Designing a minibinder against a MIP18 family-like domain-containing protein

The site on this target, a MIP18 family-like domain-containing protein, poses a mixed chemical problem. A helix lies beside a strand, and prolines and other nonpolar residues sit among charged ones. A binder has to cover the greasy parts while finding partners for any polar groups it takes out of water.

Target sequence: MVTKEEVLEALKAVSDPEIGYDVVNLGLVYDIQINGNRVYIKMTMTAPTCPVTPWILSEAQRVVEELPGVEACDIELVWDPPWNPKMMSDEAKQALNIDY

Starting binder, 86 residues: GRRVEFLLFRISPKGDMRLLSRLDRVYSDREILRLLREALEFAERAEDGYVEVYEDYFSVEYRENGRTYEFVIYAEGIREFYERLQ

In silico complex, binder last:
């Protein structure tokens, strides 16, 4: 049975190519719900005008669907609450030289 | 050939997006040109059809049955194929 920890680890393979950091460390993953072999993920992006957003969502679905025990992953992009830099991990904030 | 990825999204009035379909396949240059021509023709016929083109990304946003959709064709260098049709 897949766990939230396994899903989060898989999502670390998905990066925002404009920023150069993964979606988990950027704080873009808002929710993960697991129901048996189905996974639902609620995500956001750092800005609504990013042309790579469709690709990022597609990659997120793919890496999660490749996990053993996952038959389907539903990805939803949401804009509420709006993302802000405080949502990044301490590691990402330090690497991007962001004063918090 | 090169890898071509097709994505279909439904877009809510607030701009939230749900990925409805994902498919990828290897296409020849000739097949990519045909695909783009068909997509452009679809965009002209569609309700509120709107095309965006970037270096590796081609999309059509449109309305159907009261809902907003976007289909995306992702392929390395797809803008060059689009420009060959102009």
């Amino acid at each position: 049975m897949v766990t939230k920890e396994e899903v989060l680890e898989a999502l670390k393979a998905v990066s925002d190519p404009e920023i150069g950091y993964d979606v988990v460390n950027l704080g873009l993953v808002y929710d993960i719900q697991i129901n048996g072999n189905r996974v639902y993920i609620k995500m956001t992006m750092t800005a609504p005008t990013c042309p790579v957003t469709p690709w990022i969502l597609s990659e997120a679905q793919r890496v999660v669907e490749e996990l053993p025990g996952v038959e389907a992953c539903d990805i939803e992009l949401v804009w509420d609450p709006p993302w802000n830099p405080k949502m990044m991990s301490d590691e990402a904030k330090q690497a991007l030289n962001i004063d918090y | 050939g090169r890898r071509v990825e097709f994505l279909l999204f439904r877009i809510s009035p607030k701009g939230d997006m749900r990925l409805l379909s994902r498919l990828d396949r290897v296409y020849s240059d000739r097949e990519i040109l045909r695909l783009l021509r068909e997509a452009l023709e679809f965009a002209e016929r569609a309700e509120d059809g709107y095309v965006e083109v970037y270096e590796d990304y081609f999309s059509v946003e449109y309305r159907e049955n009261g809902r907003t959709y976007e289909f995306v064709i992702y392929a390395e260098g797809i803008r060059e194929f689009y420009e060959r049709l102009q």

All structures and outcomes here come from prediction rather than measurement, and real binding may differ. The starting design has no reliably predicted position on the target. Each step makes one mutation in the baseline, meaning the best design so far.

Step 1. On a first look, G15→L is predicted to hurt binding. It puts a bulky nonpolar side chain on a glycine in the binder's second strand. Neither version docks convincingly, so there are no contacts to explain the loss. G15 stays.

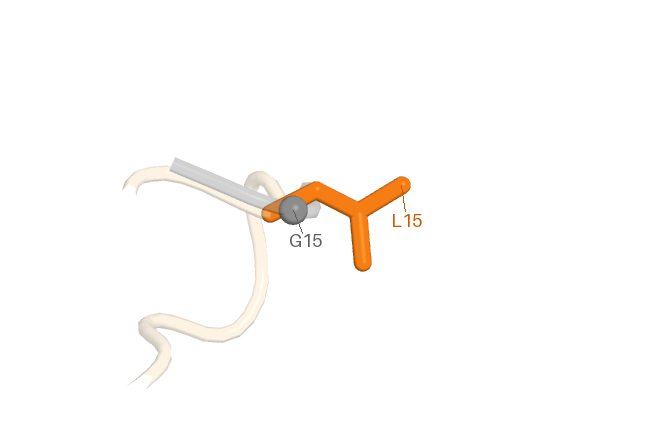
G15→L, with the old binder laid onto the new pose, the old side chain gray and the new one orange; target residues, blue in close-ups, are too distant to be drawn here. These views use one predicted model apiece and draw its polar contacts as dashes; a bond that most other predictions lack is treated as absent in the text.

Step 2. With Y54→L in place, the binder outperforms the baseline in the prediction. The complex now has a well-defined arrangement, in which L54, on the binder's third strand, rests against target P51. A compact aliphatic side chain may fit that proline ring better than a long phenol, although there is no trustworthy tyrosine pose for comparison. L54 is carried forward.

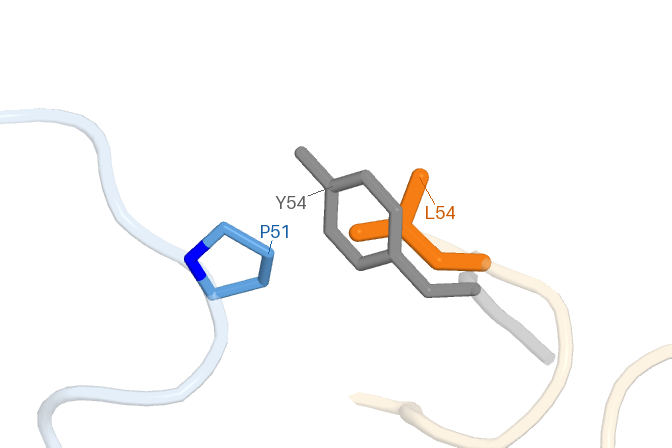
Y54→L beside target P51.

Step 3. In the model, R22→K appears to compromise binding severely. R22, on the binder's second strand, lies against S58 and R62 of the target helix, hydrogen-bonds to Q61 and forms a salt bridge with E65. Lysine keeps the charge, yet the docking becomes uncertain. The site probably needs the flat guanidinium group, which donates hydrogen bonds in several directions. R22 stays.

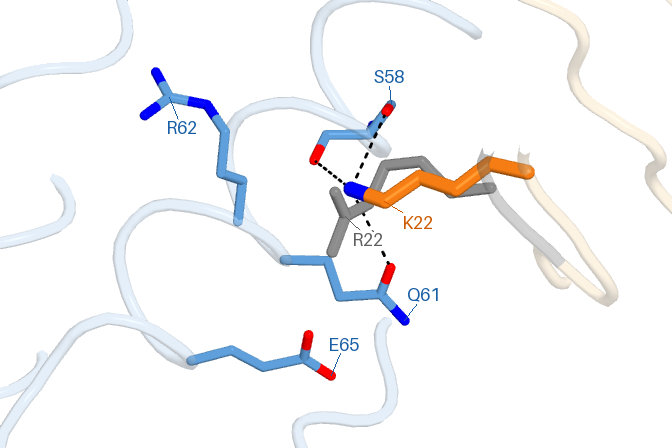
R22→K with target S58, Q61, R62 and E65.

Step 4. R22→T is predicted to hurt binding badly. Threonine can hydrogen-bond, but it is neutral and presumably too short to reach target Q61 and E65 as arginine does. The binder loses its defined placement, and the mutation is dropped.

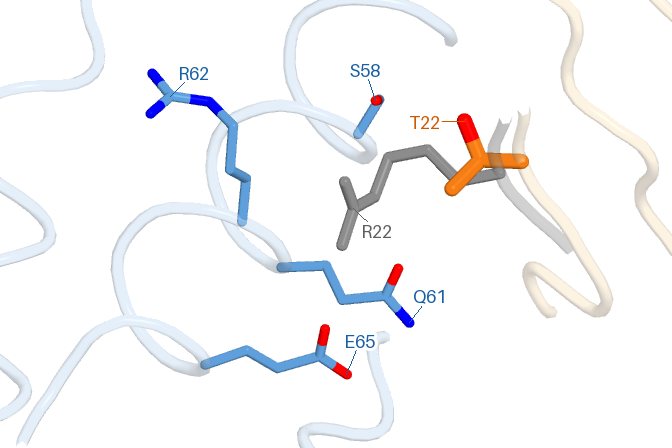
R22→T, laid onto the earlier design's pose, with target S58, Q61, R62 and E65.

Step 5. Carrying L54→Q, the binder is expected to underperform the baseline. Leucine's packing against target P51 gives way to an unsettled complex. Glutamine is similar in size but polar, so, taken with the tyrosine result, this suggests the proline is best met by plain hydrocarbon. L54 stays.

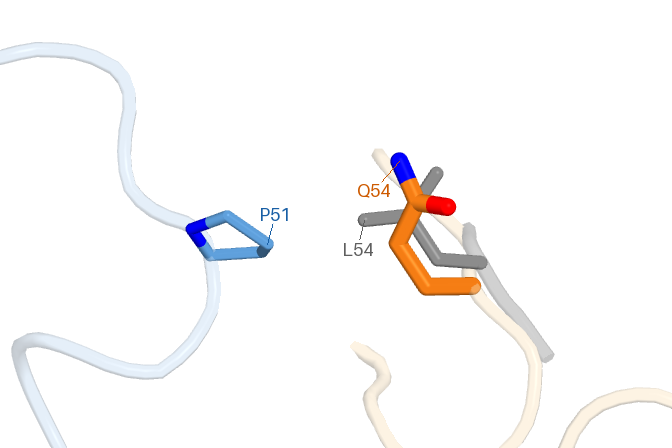
L54→Q next to target P51.

Step 6. By the calculation, D16→N appears to boost binding. On the binder's second strand, D16 touches target V78 and hydrogen-bonds to the backbone of W79, but its negative charge sits near target E76. Asparagine keeps those interactions, adds packing against target L77 and carries no charge. Relief of repulsion with little change in shape is the likely benefit. N16 joins L54 in the baseline.

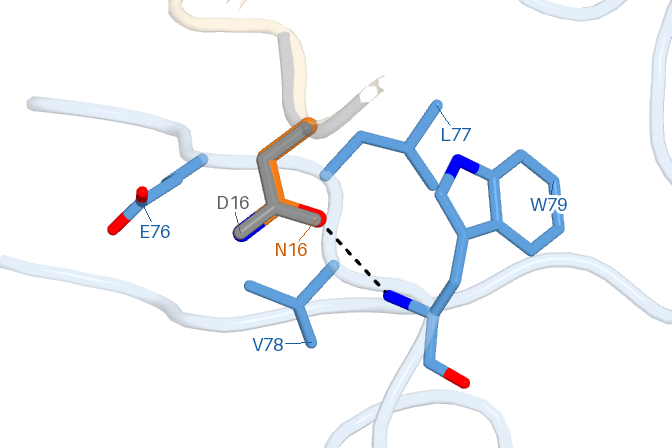
D16→N with target E76, L77, V78 and W79.

Step 7. R22→A seems to cost a great deal of predicted binding. A methyl group cannot replace arginine's hydrogen bond to target Q61 or its salt bridge to E65, and no dependable pose emerges. Simply clearing space here does not seem to help, and R22 is retained.

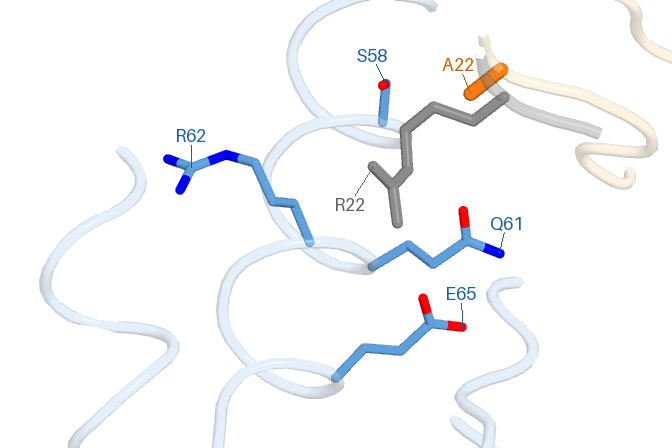
R22→A facing target S58, Q61, R62 and E65.

Step 8. With L19→W, the modelled binder falls far below the baseline. L19, on the binder's second strand, leans on target Q61 while its backbone hydrogen-bonds to that of target I75, so it engages both helix and strand. With tryptophan the docking is unresolved, perhaps because the indole does not fit a space that suits leucine. L19 stays.

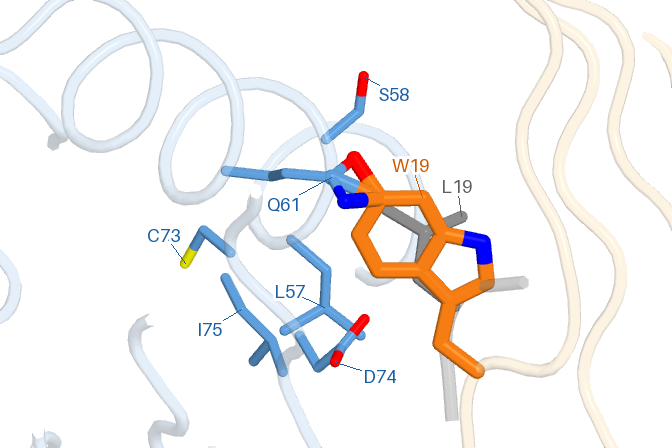
L19→W among target L57, S58, Q61, C73, D74 and I75.

Step 9. As computed, R18→P appears to weaken binding sharply. Binder R18 only grazes target Y40, I75 and E76, yet the proline variant has no clear placement. The cause is probably in the backbone: proline lacks an amide hydrogen and tends to distort strands, and its neighbours, binder M17 and L19, both pair with the target's main chain. R18 stays.

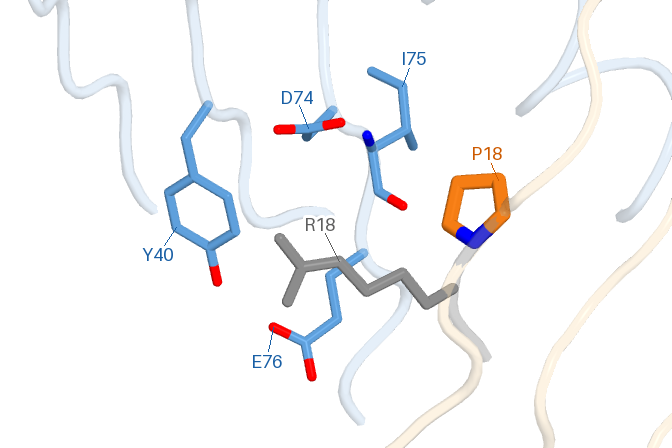
R18→P, laid onto the earlier design's pose, with target Y40, D74, I75 and E76.

Step 10. L19→N is predicted to do serious harm to binding. Asparagine could in principle keep the backbone bond to target I75, but the model no longer settles on a complex. A small polar amide is presumably a poor substitute for leucine's hydrocarbon against target Q61. The baseline is unchanged.

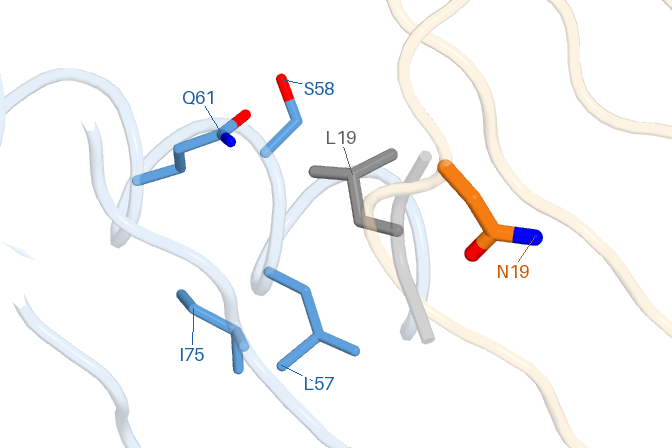
L19→N with target L57, S58, Q61 and I75.

Step 11. Once F9→W is in place, predicted binding is far poorer than the baseline's. F9, on the binder's first strand, covers target P54 and L57, a nonpolar patch on the helix. Tryptophan is also aromatic, but leaves the pose in doubt, which suggests there is little room for a larger ring system. F9 stays.

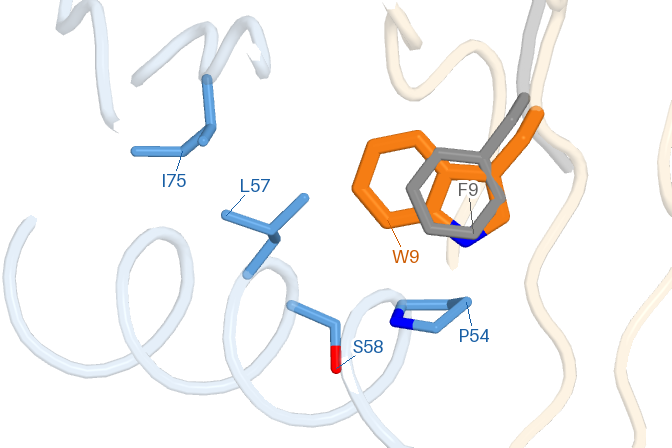
F9→W with target P54, L57, S58 and I75.

Step 12. In the prediction, I78→V appears to be about neutral. This position is on the binder's second helix, and neither residue makes a lasting contact with the target, so it is reasonable that trimming one carbon matters little. The baseline keeps I78.

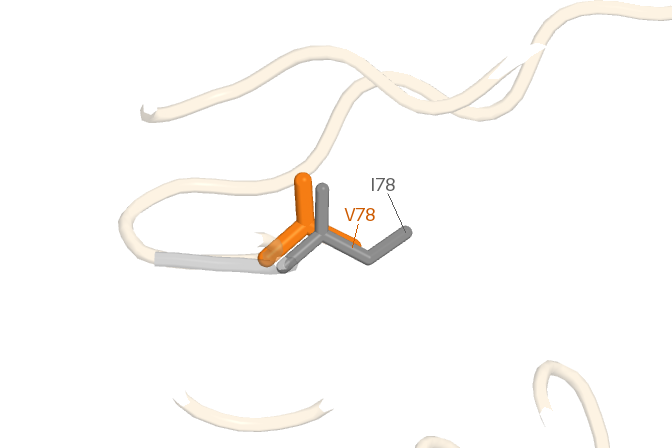
I78→V, with no target residue near enough to be drawn.

Step 13. L7→I seems to hurt modelled binding. From the binder's first strand, both isomers touch target P54 and S58, and in the variant binder L19 even gains packing against target L57. The contacts therefore do not explain the loss. L7 stays.

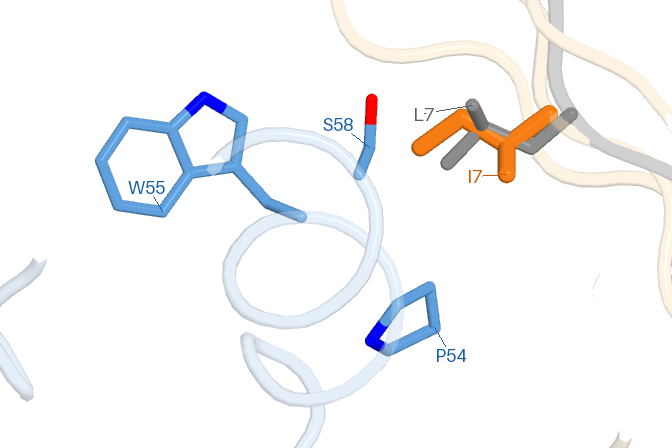
L7→I with target P54, W55 and S58.

Step 14. With M17→Y, the binder is predicted to trail the baseline by a wide margin. M17, on the binder's second strand, pairs backbone to backbone with target L77 and also packs against it. The tyrosine variant cannot be placed reliably. Its rigid ring may fail to settle where flexible, unbranched methionine does, and M17 stays.

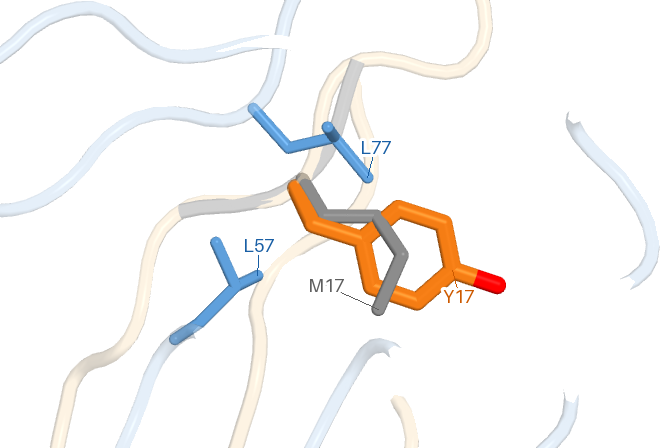
M17→Y with target L57 and L77.

Step 15. According to the model, M17→V appears to compromise binding heavily. Valine keeps both the backbone bond and the packing with target L77, so the contacts give no clear reason. With a larger and a smaller residue both faring badly, methionine's particular reach and flexibility may be what counts. The mutation is dropped.

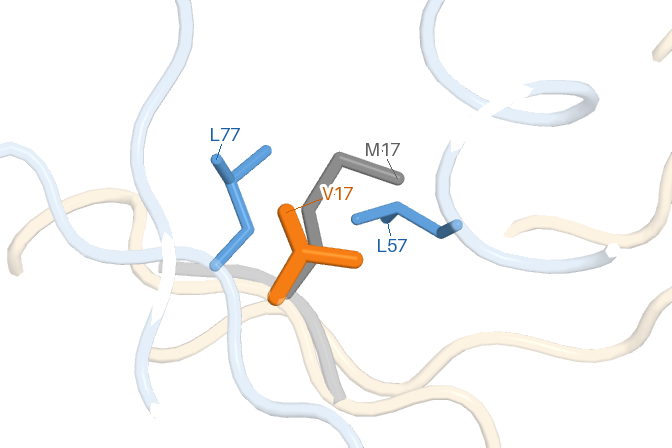
M17→V with target L57 and L77.

Step 16. L19→F is expected to hurt binding greatly. Phenylalanine keeps the contacts with target Q61 and I75 and also touches S58, but the surroundings shift. Binder E5 loses its hydrogen bond to target S58, and binder R22 loses its salt bridge to target E65 while gaining a bond to the S58 backbone. The ring may be nudging these polar groups out of position. L19 stays.

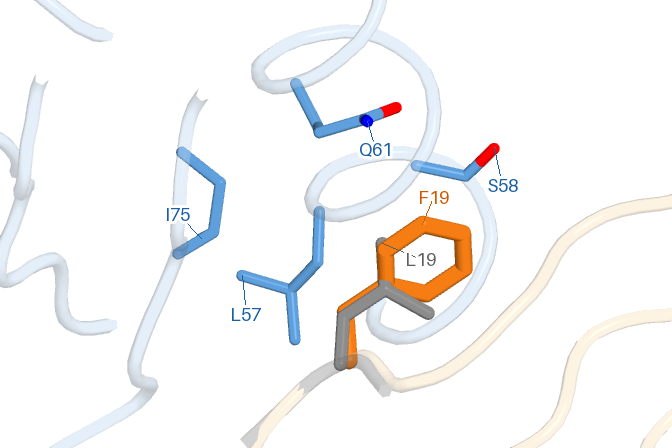
L19→F with target L57, S58, Q61 and I75.

Step 17. With L19→V installed, the binder comes out far behind the baseline in the calculation. Leucine's contacts with target Q61 and I75 give way to an uncertain pose. Valine is nonpolar but shorter, and it branches next to the backbone. Since larger, smaller and polar replacements all lose, leucine's exact shape seems to matter, and it is kept.

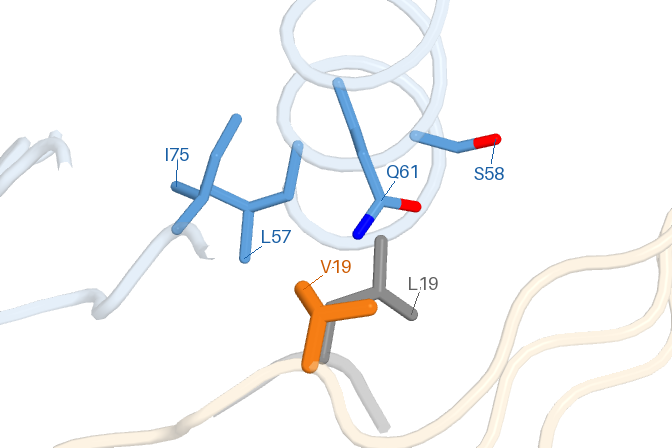
L19→V with target L57, S58, Q61 and I75.

Step 18. As modelled, R22→W appears to undermine binding severely. Tryptophan offers a broad surface but no charge for target E65, and no convincing complex forms. Alongside lysine, threonine and alanine, it suggests that this position needs arginine's length, charge and hydrogen bonding together. R22 stays.

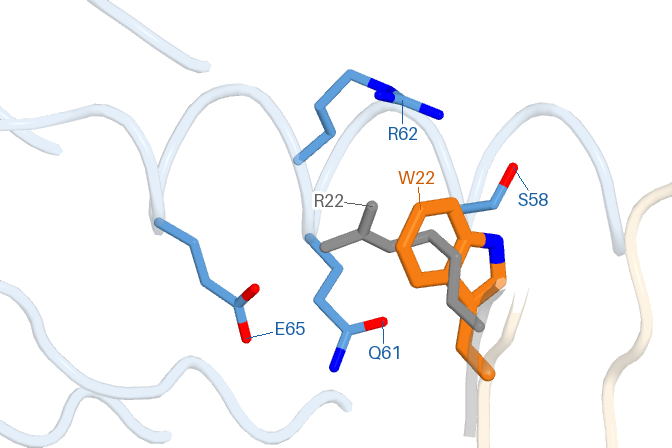
R22→W with target S58, Q61, R62 and E65.

Step 19. E5→R is predicted to help binding a great deal. On the binder's first strand, E5 hydrogen-bonds to target S58 but holds a negative charge close to target E59. Arginine keeps a bond to S58, forms a salt bridge with E59 and lies against target W55. It also comes near the positive charge of target R62, a cost that the gains apparently outweigh. R5 is carried forward.

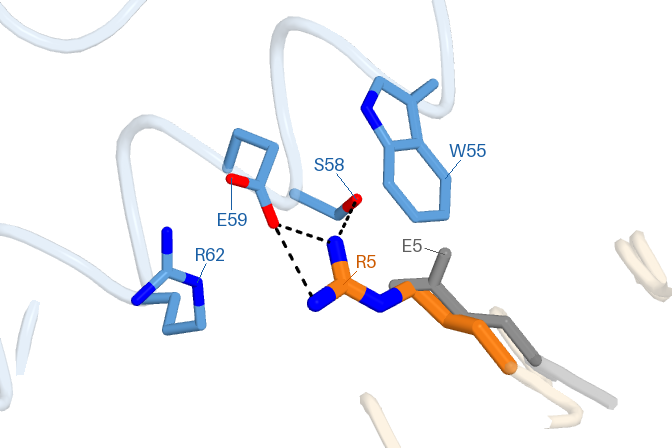
E5→R with target W55, S58, E59 and R62.

The best design overall combines Y54→L, D16→N and E5→R. It is predicted to bind far better than the starting design, and its interface is modelled with confidence.

Final binder: GRRVRFLLFRISPKGNMRLLSRLDRVYSDREILRLLREALEFAERAEDGYVEVLEDYFSVEYRENGRTYEFVIYAEGIREFYERLQ

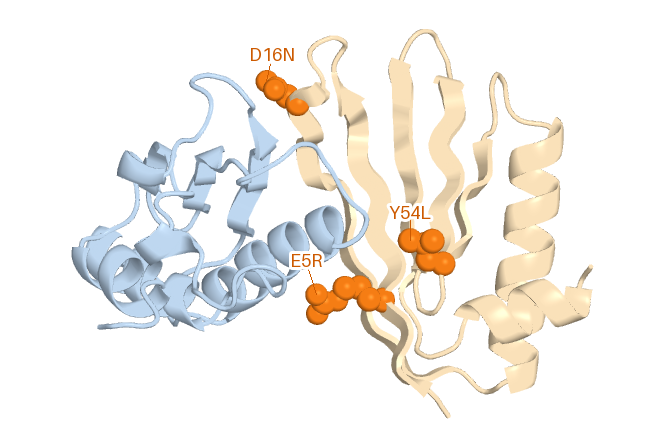
The whole final complex, with the target pale blue, the binder pale orange and the side chains changed by E5→R, D16→N and Y54→L as orange spheres.

The predictions favor a binder that pairs one strand with the target's strand and lays its sheet against the adjacent helix. Binder M17 and L19 supply the backbone pairing with target L77 and I75, and methionine and leucine outdo every replacement tried there. Binder G15 and N16 extend the hydrogen bonding to target W79, with a neutral amide preferred over an acid near target E76.

On the nonpolar patch, the model favors closely fitted hydrophobic side chains: binder L54 on target P51, and binder L7 and F9 around target P54. Binder Y57, V72 and Y74 also cover this area, with Y74 hydrogen-bonding to the backbone of target P51 and W55, though no mutation tests them. Along the polar part of the helix, arginine is favored at binder positions 5 and 22, opposite target E59 and E65.

The predictions argue against placing acids beside the target's glutamates, putting proline in the pairing strand, or using bulkier aromatics at binder positions 9, 17 and 19. Even conservative swaps at the interface, such as R22→K and L7→I, are expected to weaken binding.